Redesigning a minibinder against FAD assembly factor SdhE

Target, SdhE from Alphaproteobacteria: MTNKEILKKQIIYRSTHRGTKEMDLLLGNFVKKNIGKFTDSELKDLENLLEIDDEILLKWFFGKNNKNLVPLSKISKMFKEFKS

Starting binder: MSEKELRKVSRKELERLAEEGKEEVREFIEEFVRENGVNVSDEKLEELMDEAGKRGIDFLVKNGVALSSSLRRKLRDAFVKELLILLGEYQNQ

Predicted starting complex, target first:
């Protein structure tokens, strides 16, 4: 396996095994649907997004007036707009 | 930053967490092996899982790790990464 293939498989694992059922489904489905088209830079932004705890991600994703909870990137914008 | 993030974590605590994490990752790894046709015996897979655990712990110790709410997740993620690397290397032999 190549390093990029290993990275993508680890990212899929991380997005589906976060520890909350709601975020596992939401983030996991987003990643599985979109990861095939991401550039190396976008994969790095995705890794940074995955480092954020589910409690913060859930508050950011569903809440209002949530600026500064999650760094703005193309990936975080795509995720916030994602419909499962 | 919380005070817990500044505390050192003993290697014994990391070993306990890694052992708990083996059960969490086993289903994923067995599915990965099946889906990708990795030719590995159950005995060899267990050996690689043990080695991956050691490498994950070593990585966290070398890079400095603090006890935090995310520690268990970080160790598990490192474990999976190291195991995928080892499986790829094994398959190329």
């Amino acid at each position: 396996m190549t390093n990029k293939e290993i990275l993508k498989k680890q990212i899929i694992y991380r997005s589906t095994h976060r520890g909350t059922k709601e975020m596992d489904l939401l983030l996991g489905n987003f990643v599985k649907k979109n990861i095939g088209k991401f550039t190396d830079s976008e994969l790095k932004d995705l890794e940074n997004l995955l480092e954020i705890d589910d409690e913060i991600l859930l508050k950011w994703f569903f809440g209002k007036n949530n600026k500064n909870l999650v760094p703005l990137s193309k990936i975080s914008k795509m995720f916030k707009e994602f419909k499962s | 930053m919380s005070e817990k993030e500044l505390r050192k974590v003993s290697r014994k605590e990391l070993e306990r967490l890694a052992e708990e994490g083996k059960e969490e990752v086993r289903e994923f790894i067995e599915e990965f092996v099946r889906e990708n046709g990795v030719n590995v015996s159950d005995e060899k897979l267990e050996e690689l899982m043990d080695e991956a655990g050691k490498r994950g712990i070593d990585f966290l110790v070398k890079n400095g790790v603090a006890l935090s709410s995310s520690l268990r997740r970080k160790l598990r993620d490192a474990f999976v990464k190291e195991l995928l690397i080892l499986l790829g290397e094994y398959q190329n032999q």

All structures and changes in binding described here are computed predictions, not laboratory measurements.

Step 1. Problem: On binder helix 3, Arg73 forms a salt bridge with target Asp53, while Asp77 forms one with target Arg14 and a backbone hydrogen bond with Gln10. How would R73M+D77T change predicted engagement with the target? Solution: It weakens engagement. The variant has no reliable placement on the target. Removing two charge pairs is a plausible cause, though neither change can be blamed alone.

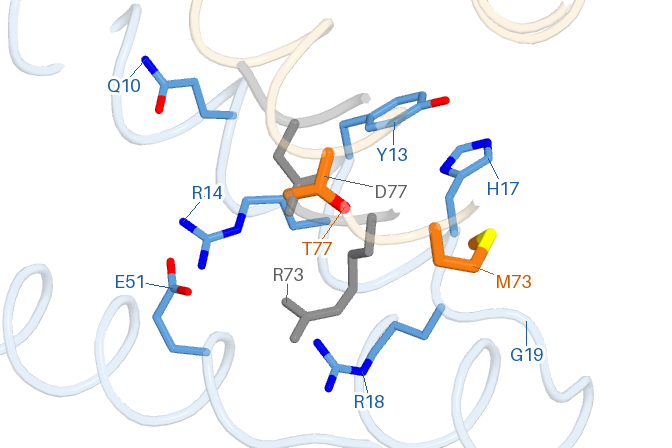
R73M+D77T near target Gln10, Arg14 and Arg18, with old side chains gray, new ones orange and target residues blue. These views use one predicted model apiece and draw its polar contacts as dashes; the description keeps to bonds found in a majority of the models.

Step 2. Problem: Phe28 on binder helix 1 rests against target Tyr13, and Leu84 on helix 3 against target Lys9 and Gln10. Would F28H+L84R make predicted binding worse or better? Solution: Worse. No dependable complex emerges. Both changes put polar groups where hydrophobic side chains sat, and the arginine may also be repelled by target Lys9.

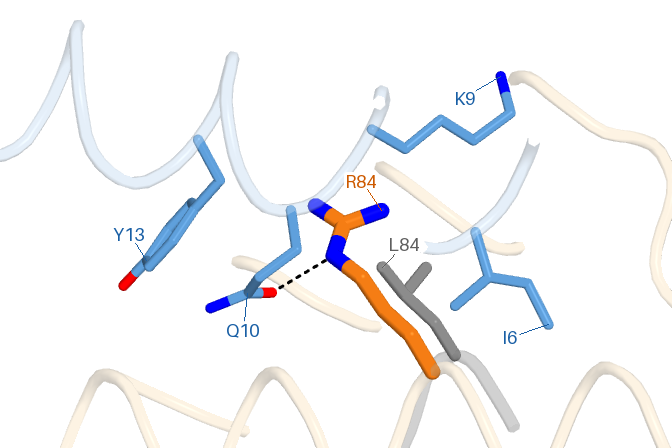
L84R with target Ile6, Lys9, Gln10 and Tyr13.

Step 3. Problem: State how F28S, which removes the binder ring beside target Tyr13, alters the modelled interaction. Solution: The interaction is diminished. The binder's position becomes uncertain, suggesting that a small, polar serine cannot replace the packing of phenylalanine.

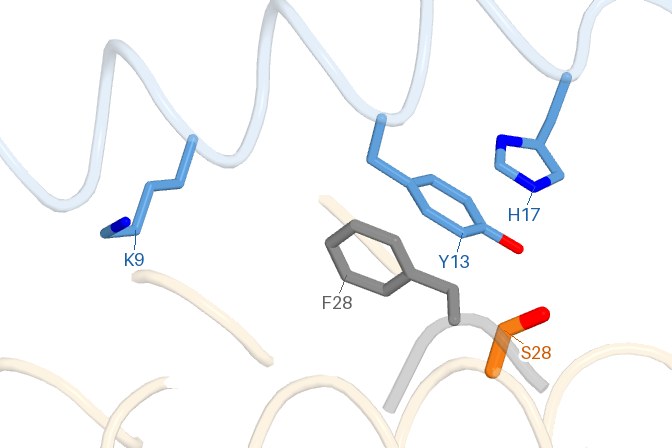
F28S with target Lys9, Tyr13 and His17.

Step 4. Problem: Phe32 on binder helix 1 touches target Met1 and Lys9. Where is F32Y predicted to land relative to the parent sequence, still the starting binder? Solution: On par, so it is not kept. Tyrosine touches the same two residues, and its added hydroxyl appears to contribute little.

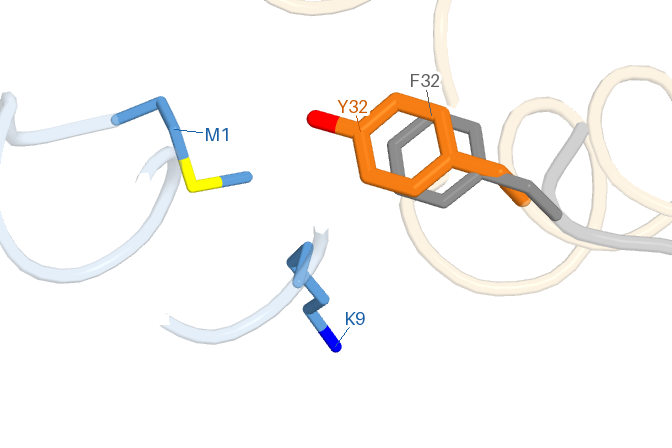
F32Y with target Met1 and Lys9.

Step 5. Problem: Binder Asp77 contacts target Gln10 and Arg14, and binder Leu84 lies against target Lys9 and Gln10. What does D77I+L84M do to predicted recognition of the target? Solution: Recognition suffers. No convincing binding arrangement is found. Isoleucine cannot keep the salt bridge to Arg14, which may matter, but its effect cannot be separated from that of the methionine.

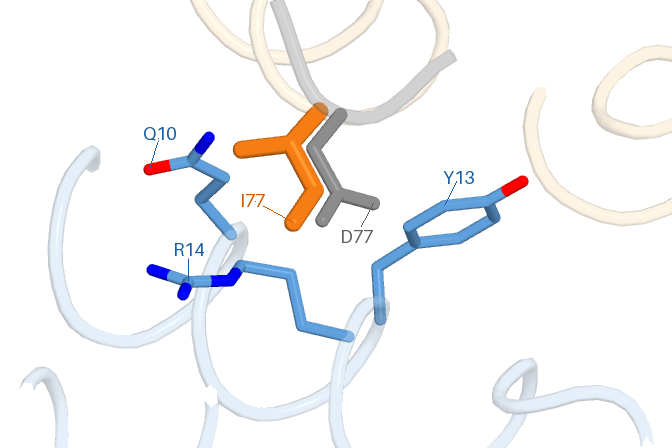
D77I laid onto the earlier design's pose, with target Gln10, Tyr13 and Arg14.

Step 6. Problem: Is predicted binding worse or better with D77Y, which replaces the same binder aspartate paired with target Arg14? Solution: Better, and this becomes the parent sequence. Tyr77 lies against target Tyr13 and Arg14 and hydrogen bonds to the backbone of His17. A broad ring with a polar tip apparently more than repays the lost salt bridge. Elsewhere, binder Phe28 reaches target Lys9, binder Glu35 forms a salt bridge with that lysine, and binder Asn36 meets target Met1, while binder Ile85 leaves target Ile6.

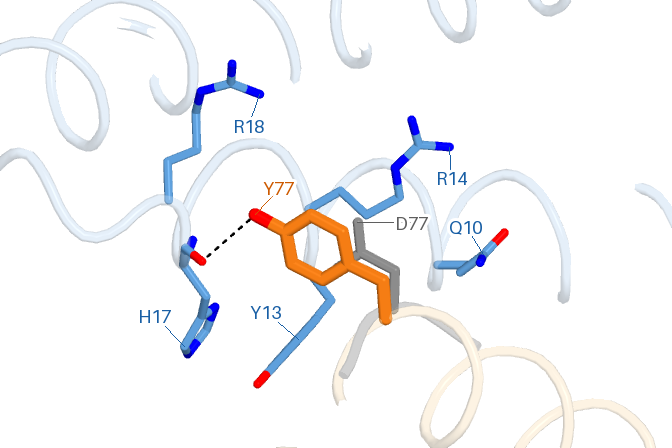
D77Y with target Tyr13, Arg14 and His17.

Step 7. Problem: Val61 on binder helix 2 has no lasting contact with the target. How would V61I change predicted engagement? Solution: It leaves engagement about the same and is not kept. Isoleucine makes no lasting contact either, probably because the position lies away from the interface.

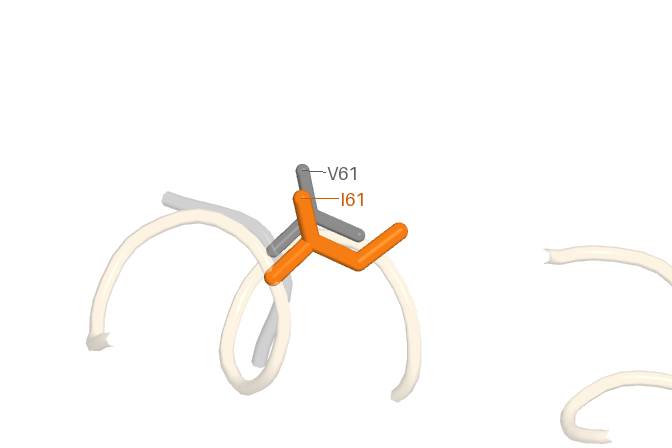
V61I, with no target residue close enough to draw.

Step 8. Problem: On binder helix 1, Phe28 now touches target Lys9 and Tyr13, and Asn36 touches target Met1. Would F28L+N36R be expected to make binding worse or better? Solution: Far worse. The binder cannot be placed reliably. Losing the aromatic ring or adding positive charge near a basic target helix could each be responsible.

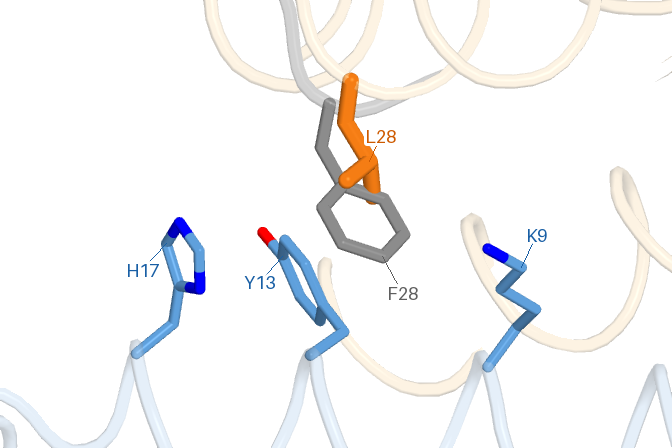
F28L with target Lys9, Tyr13 and His17.

Step 9. Problem: Val80 on binder helix 3 sits against target Tyr13. State how V80A alters the predicted interaction. Solution: The interaction is greatly diminished. No well-defined complex remains. Alanine has two fewer carbons and probably leaves a gap beside the target ring.

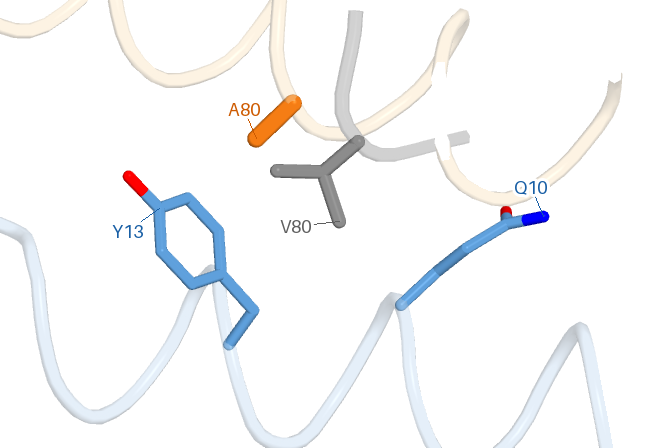
V80A with target Gln10 and Tyr13.

Step 10. Problem: Gly88 on binder helix 3 only grazes target Met1 and Ile6. Where does the prediction put G88S relative to the parent sequence? Solution: On par, and the parent stays. Serine nestles against both residues and hydrogen bonds to the Met1 backbone. Losses may offset this, since binder Phe28 leaves target Lys9 and binder Gln91 stops packing against target Met1.

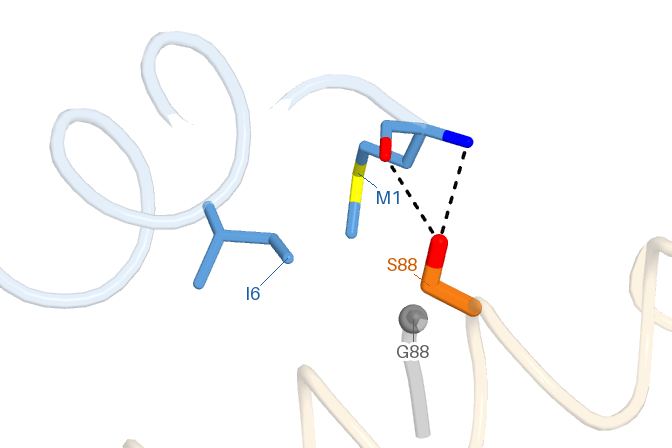
G88S with target Met1 and Ile6.

Step 11. Problem: Binder Phe32 still touches target Met1 and Lys9. How does F32Y affect predicted recognition now that the binder carries Tyr77? Solution: Recognition suffers. Tyr32 keeps only Lys9, and binder Gln91 also loses its packing with Met1. The hydroxyl tolerated in step 4 may fit less well in the adjusted interface, so the effect of a change can depend on its parent.

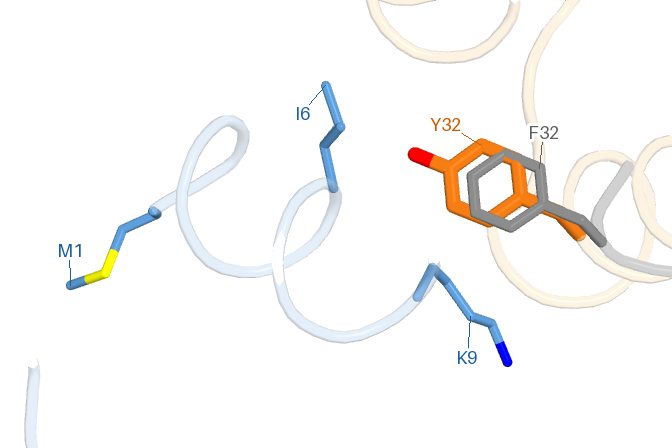
F32Y with target Met1, Ile6 and Lys9.

Step 12. Problem: Val38, in the loop between binder helices 1 and 2, just brushes target Met1. Is modelled binding worse or better with V38P? Solution: Far better, and it joins D77Y in the parent sequence. Proline itself makes no lasting target contact, but binder helix 2 engages: its Asp42 forms a salt bridge with target Lys9, its Leu45 rests on that lysine, and its Met49 meets target Tyr13. Binder Phe28 loses both target contacts, and binder Phe32 loses Met1. Proline restricts the backbone, so it may set the loop in a shape that presents helix 2 to the target.

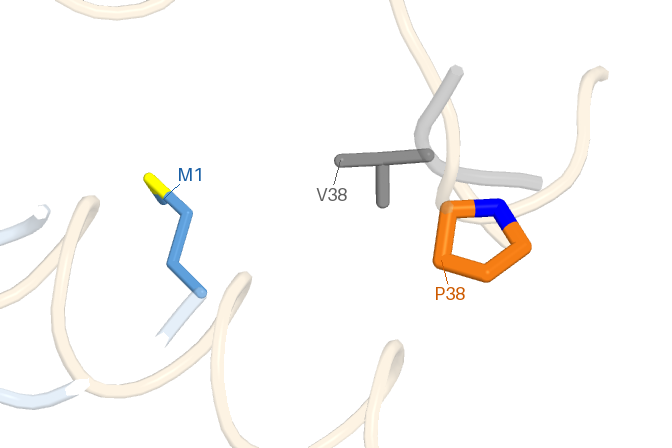
V38P with target Met1.

Step 13. Problem: Asp58 on binder helix 2 has no persistent target contact, while binder Arg73 lies against target Arg18 and pairs with Asp53. How would D58E+R73M change predicted engagement? Solution: It weakens engagement. Glu58 stays out of contact, Met73 touches target His17 and Arg18, and binder Arg76 gains a hydrogen bond to target Tyr13. The missing salt bridge to Asp53 is a plausible cause, although R73M is not tested alone.

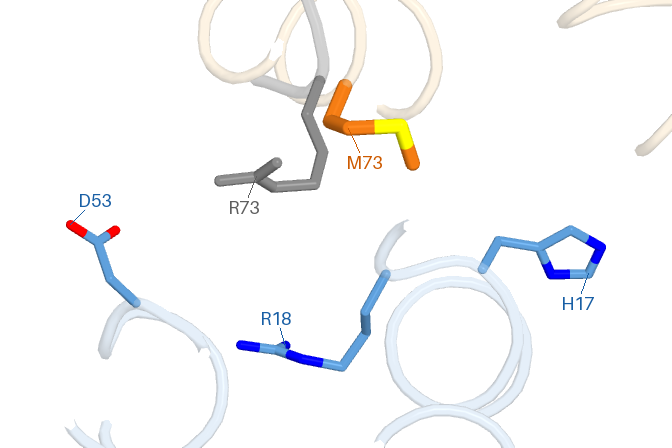
R73M with target His17, Arg18 and Asp53.

Step 14. Problem: Binder Tyr77 lies against target Tyr13 and Arg14 and hydrogen bonds to the backbones of Arg14 and His17. Would Y77T make predicted binding worse or better? Solution: Far worse. Threonine touches only target Gln10 and Arg14. It seems too short to replace either the ring's contact with Tyr13 or the hydroxyl's bonds.

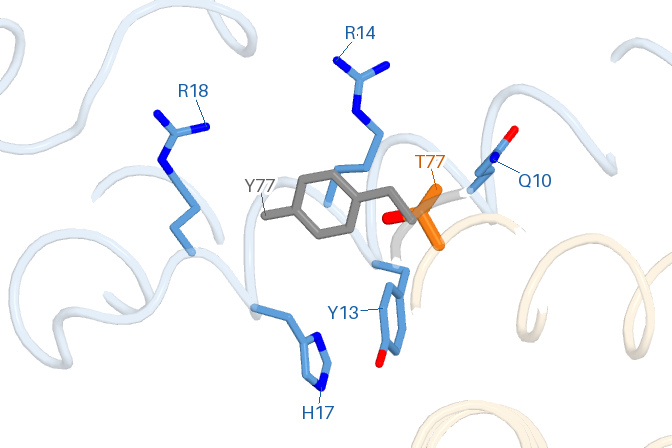
Y77T with target Gln10, Tyr13, Arg14 and His17.

Step 15. Problem: Binder Leu84 now fits among target Ile6, Lys9 and Gln10. State how L84A alters the computed interaction. Solution: The interaction is sharply diminished. Alanine retains only Gln10, and the binder shifts. Its helix 2 gains some contacts, but its Tyr77 leaves target Tyr13, and its Leu87 and Gln91 lose contacts with target Met1. Leucine's bulk probably keeps helix 3 seated.

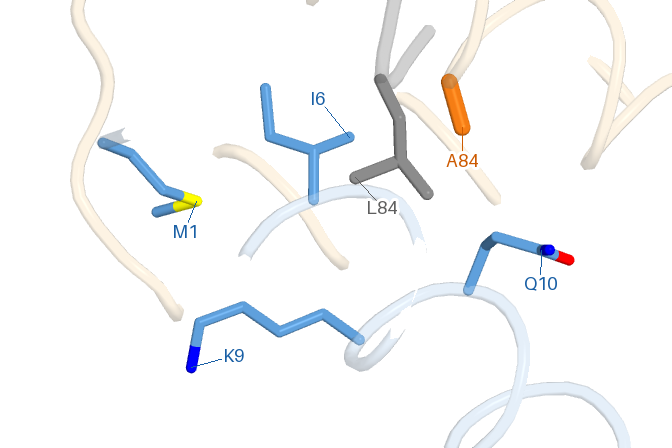
L84A with target Met1, Ile6, Lys9 and Gln10.

Step 16. Problem: Y77S replaces the binder tyrosine that spans target Tyr13, Arg14 and His17. Where is it predicted to land relative to the parent sequence? Solution: Below it. Serine hydrogen bonds to target Gln10 and touches Arg14, while binder Asp42 loses its salt bridge to target Lys9 and binder Leu87 leaves target Met1. The bonds to Gln10 may explain why serine costs less than threonine, without making up for the ring.

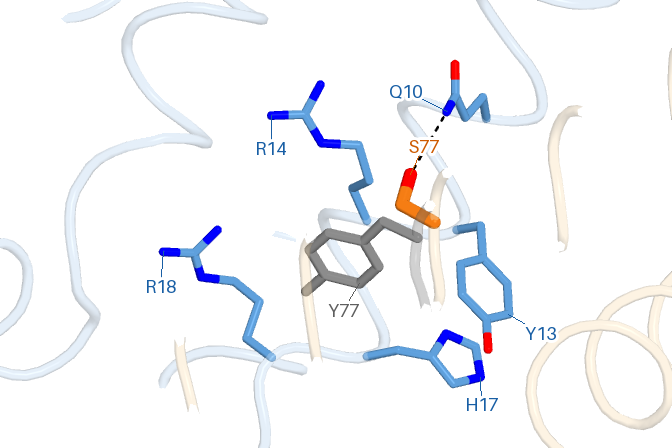
Y77S with target Gln10, Tyr13, Arg14 and His17.

Step 17. Problem: A52G+Y77S combines that same loss of tyrosine with a change at Ala52, a binder helix 2 residue with no lasting target contact. What happens to predicted recognition? Solution: Recognition suffers greatly. Ser77 makes the same contacts as in step 16, binder Ile85 gains target Ile6, and binder Leu87 again loses Met1. The contacts do not explain the larger drop; glycine may destabilize helix 2.

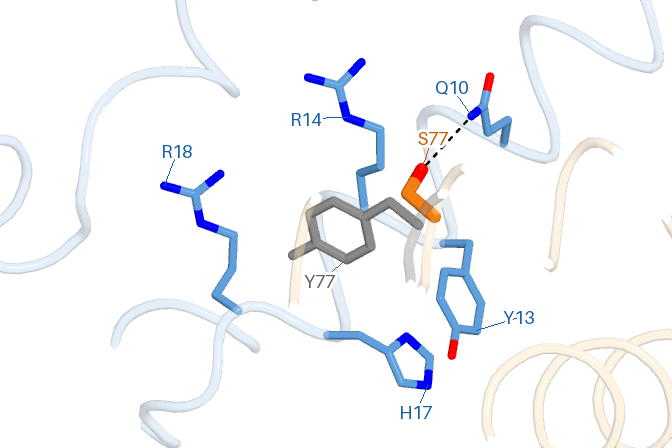
Y77S near target Gln10, Tyr13, Arg14 and His17.

Step 18. Problem: Binder Leu45 and Leu84 both touch target Lys9, and Leu84 also meets target Ile6 and Gln10. Is predicted binding worse or better with L45Q+L84A? Solution: Far worse. No trustworthy complex forms in the prediction, perhaps because both hydrophobic contacts with the lysine's carbon chain are compromised. L84A is already very costly alone, so the share due to L45Q is unknown.

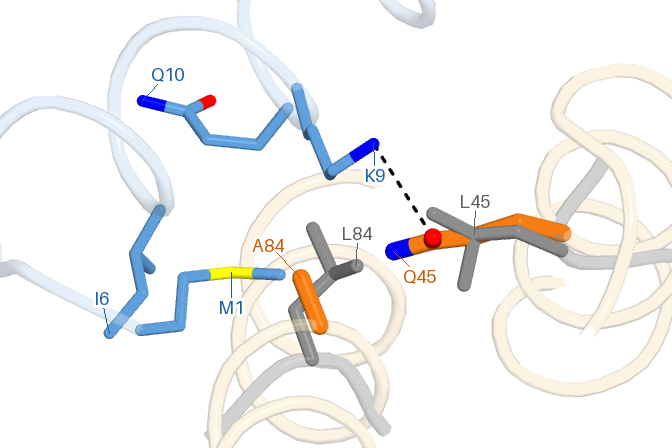
L45Q+L84A with target Met1, Ile6, Lys9 and Gln10.

Step 19. Problem: On binder helix 3, Lys81 leans on target Gln10 and Gly88 scarcely reaches target Met1. How would K81D+G88S change predicted engagement? Solution: It strengthens engagement, and both changes are kept. Asp81 still touches target Gln10, adds a hydrogen bond to it, and forms a salt bridge with target Arg14. Ser88 contacts target Met1 and Ile6 and hydrogen bonds to the Met1 backbone, while binder Leu84 leaves Ile6 and binder Leu87 leaves Met1. Swapping positive charge for negative beside Arg14 probably helps, but G88S was neutral only in an earlier parent, so the credit stays with the pair.

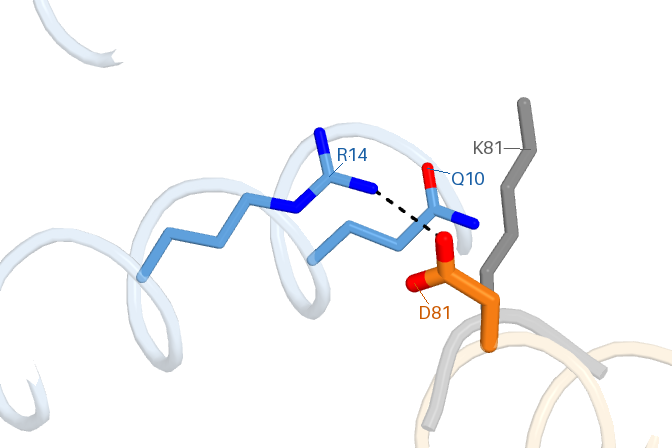
K81D with target Gln10 and Arg14.

The best design carries D77Y+V38P+K81D+G88S. It is predicted to bind far better than the starting binder, with a confidently modelled interface.

Final sequence: MSEKELRKVSRKELERLAEEGKEEVREFIEEFVRENGPNVSDEKLEELMDEAGKRGIDFLVKNGVALSSSLRRKLRYAFVDELLILLSEYQNQ

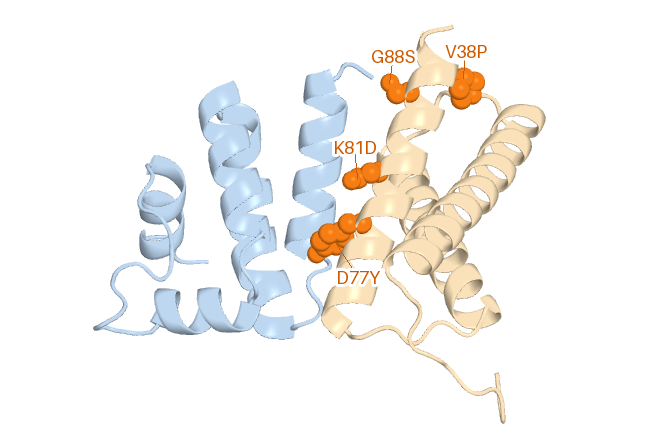
The whole final complex, with the target pale blue, the binder pale orange and side chains that differ from the start as orange spheres.

The predictions favor a binder whose helices 2 and 3 cover the target helix bearing Ile6, Lys9, Gln10, Tyr13 and Arg14. On binder helix 3, they favor tyrosine at 77, for packing and for hydrogen bonds to the target backbone, and hydrophobic bulk at Val80 and Leu84. Complementary charges surround these: binder Arg73 with target Asp53, binder Asp81 with target Arg14, and binder Asp42 with target Lys9. The binder's polar Ser88 and Gln91 bond to the backbone of target Met1. Proline at 38 appears to bring in helix 2, whose hydrophobic Leu45 and Met49 cover target Lys9 and Tyr13 and whose Asp50 hydrogen bonds to target His17.

The predictions disfavor short side chains at binder position 77 and alanine at 80 or 84. Less certainly, because the changes came in pairs, they disfavor glycine at 52 and loss of the charge at 73. Phenylalanine remains the safer choice at 28 and 32, although replacements there were tried only before helix 2 joined the interface.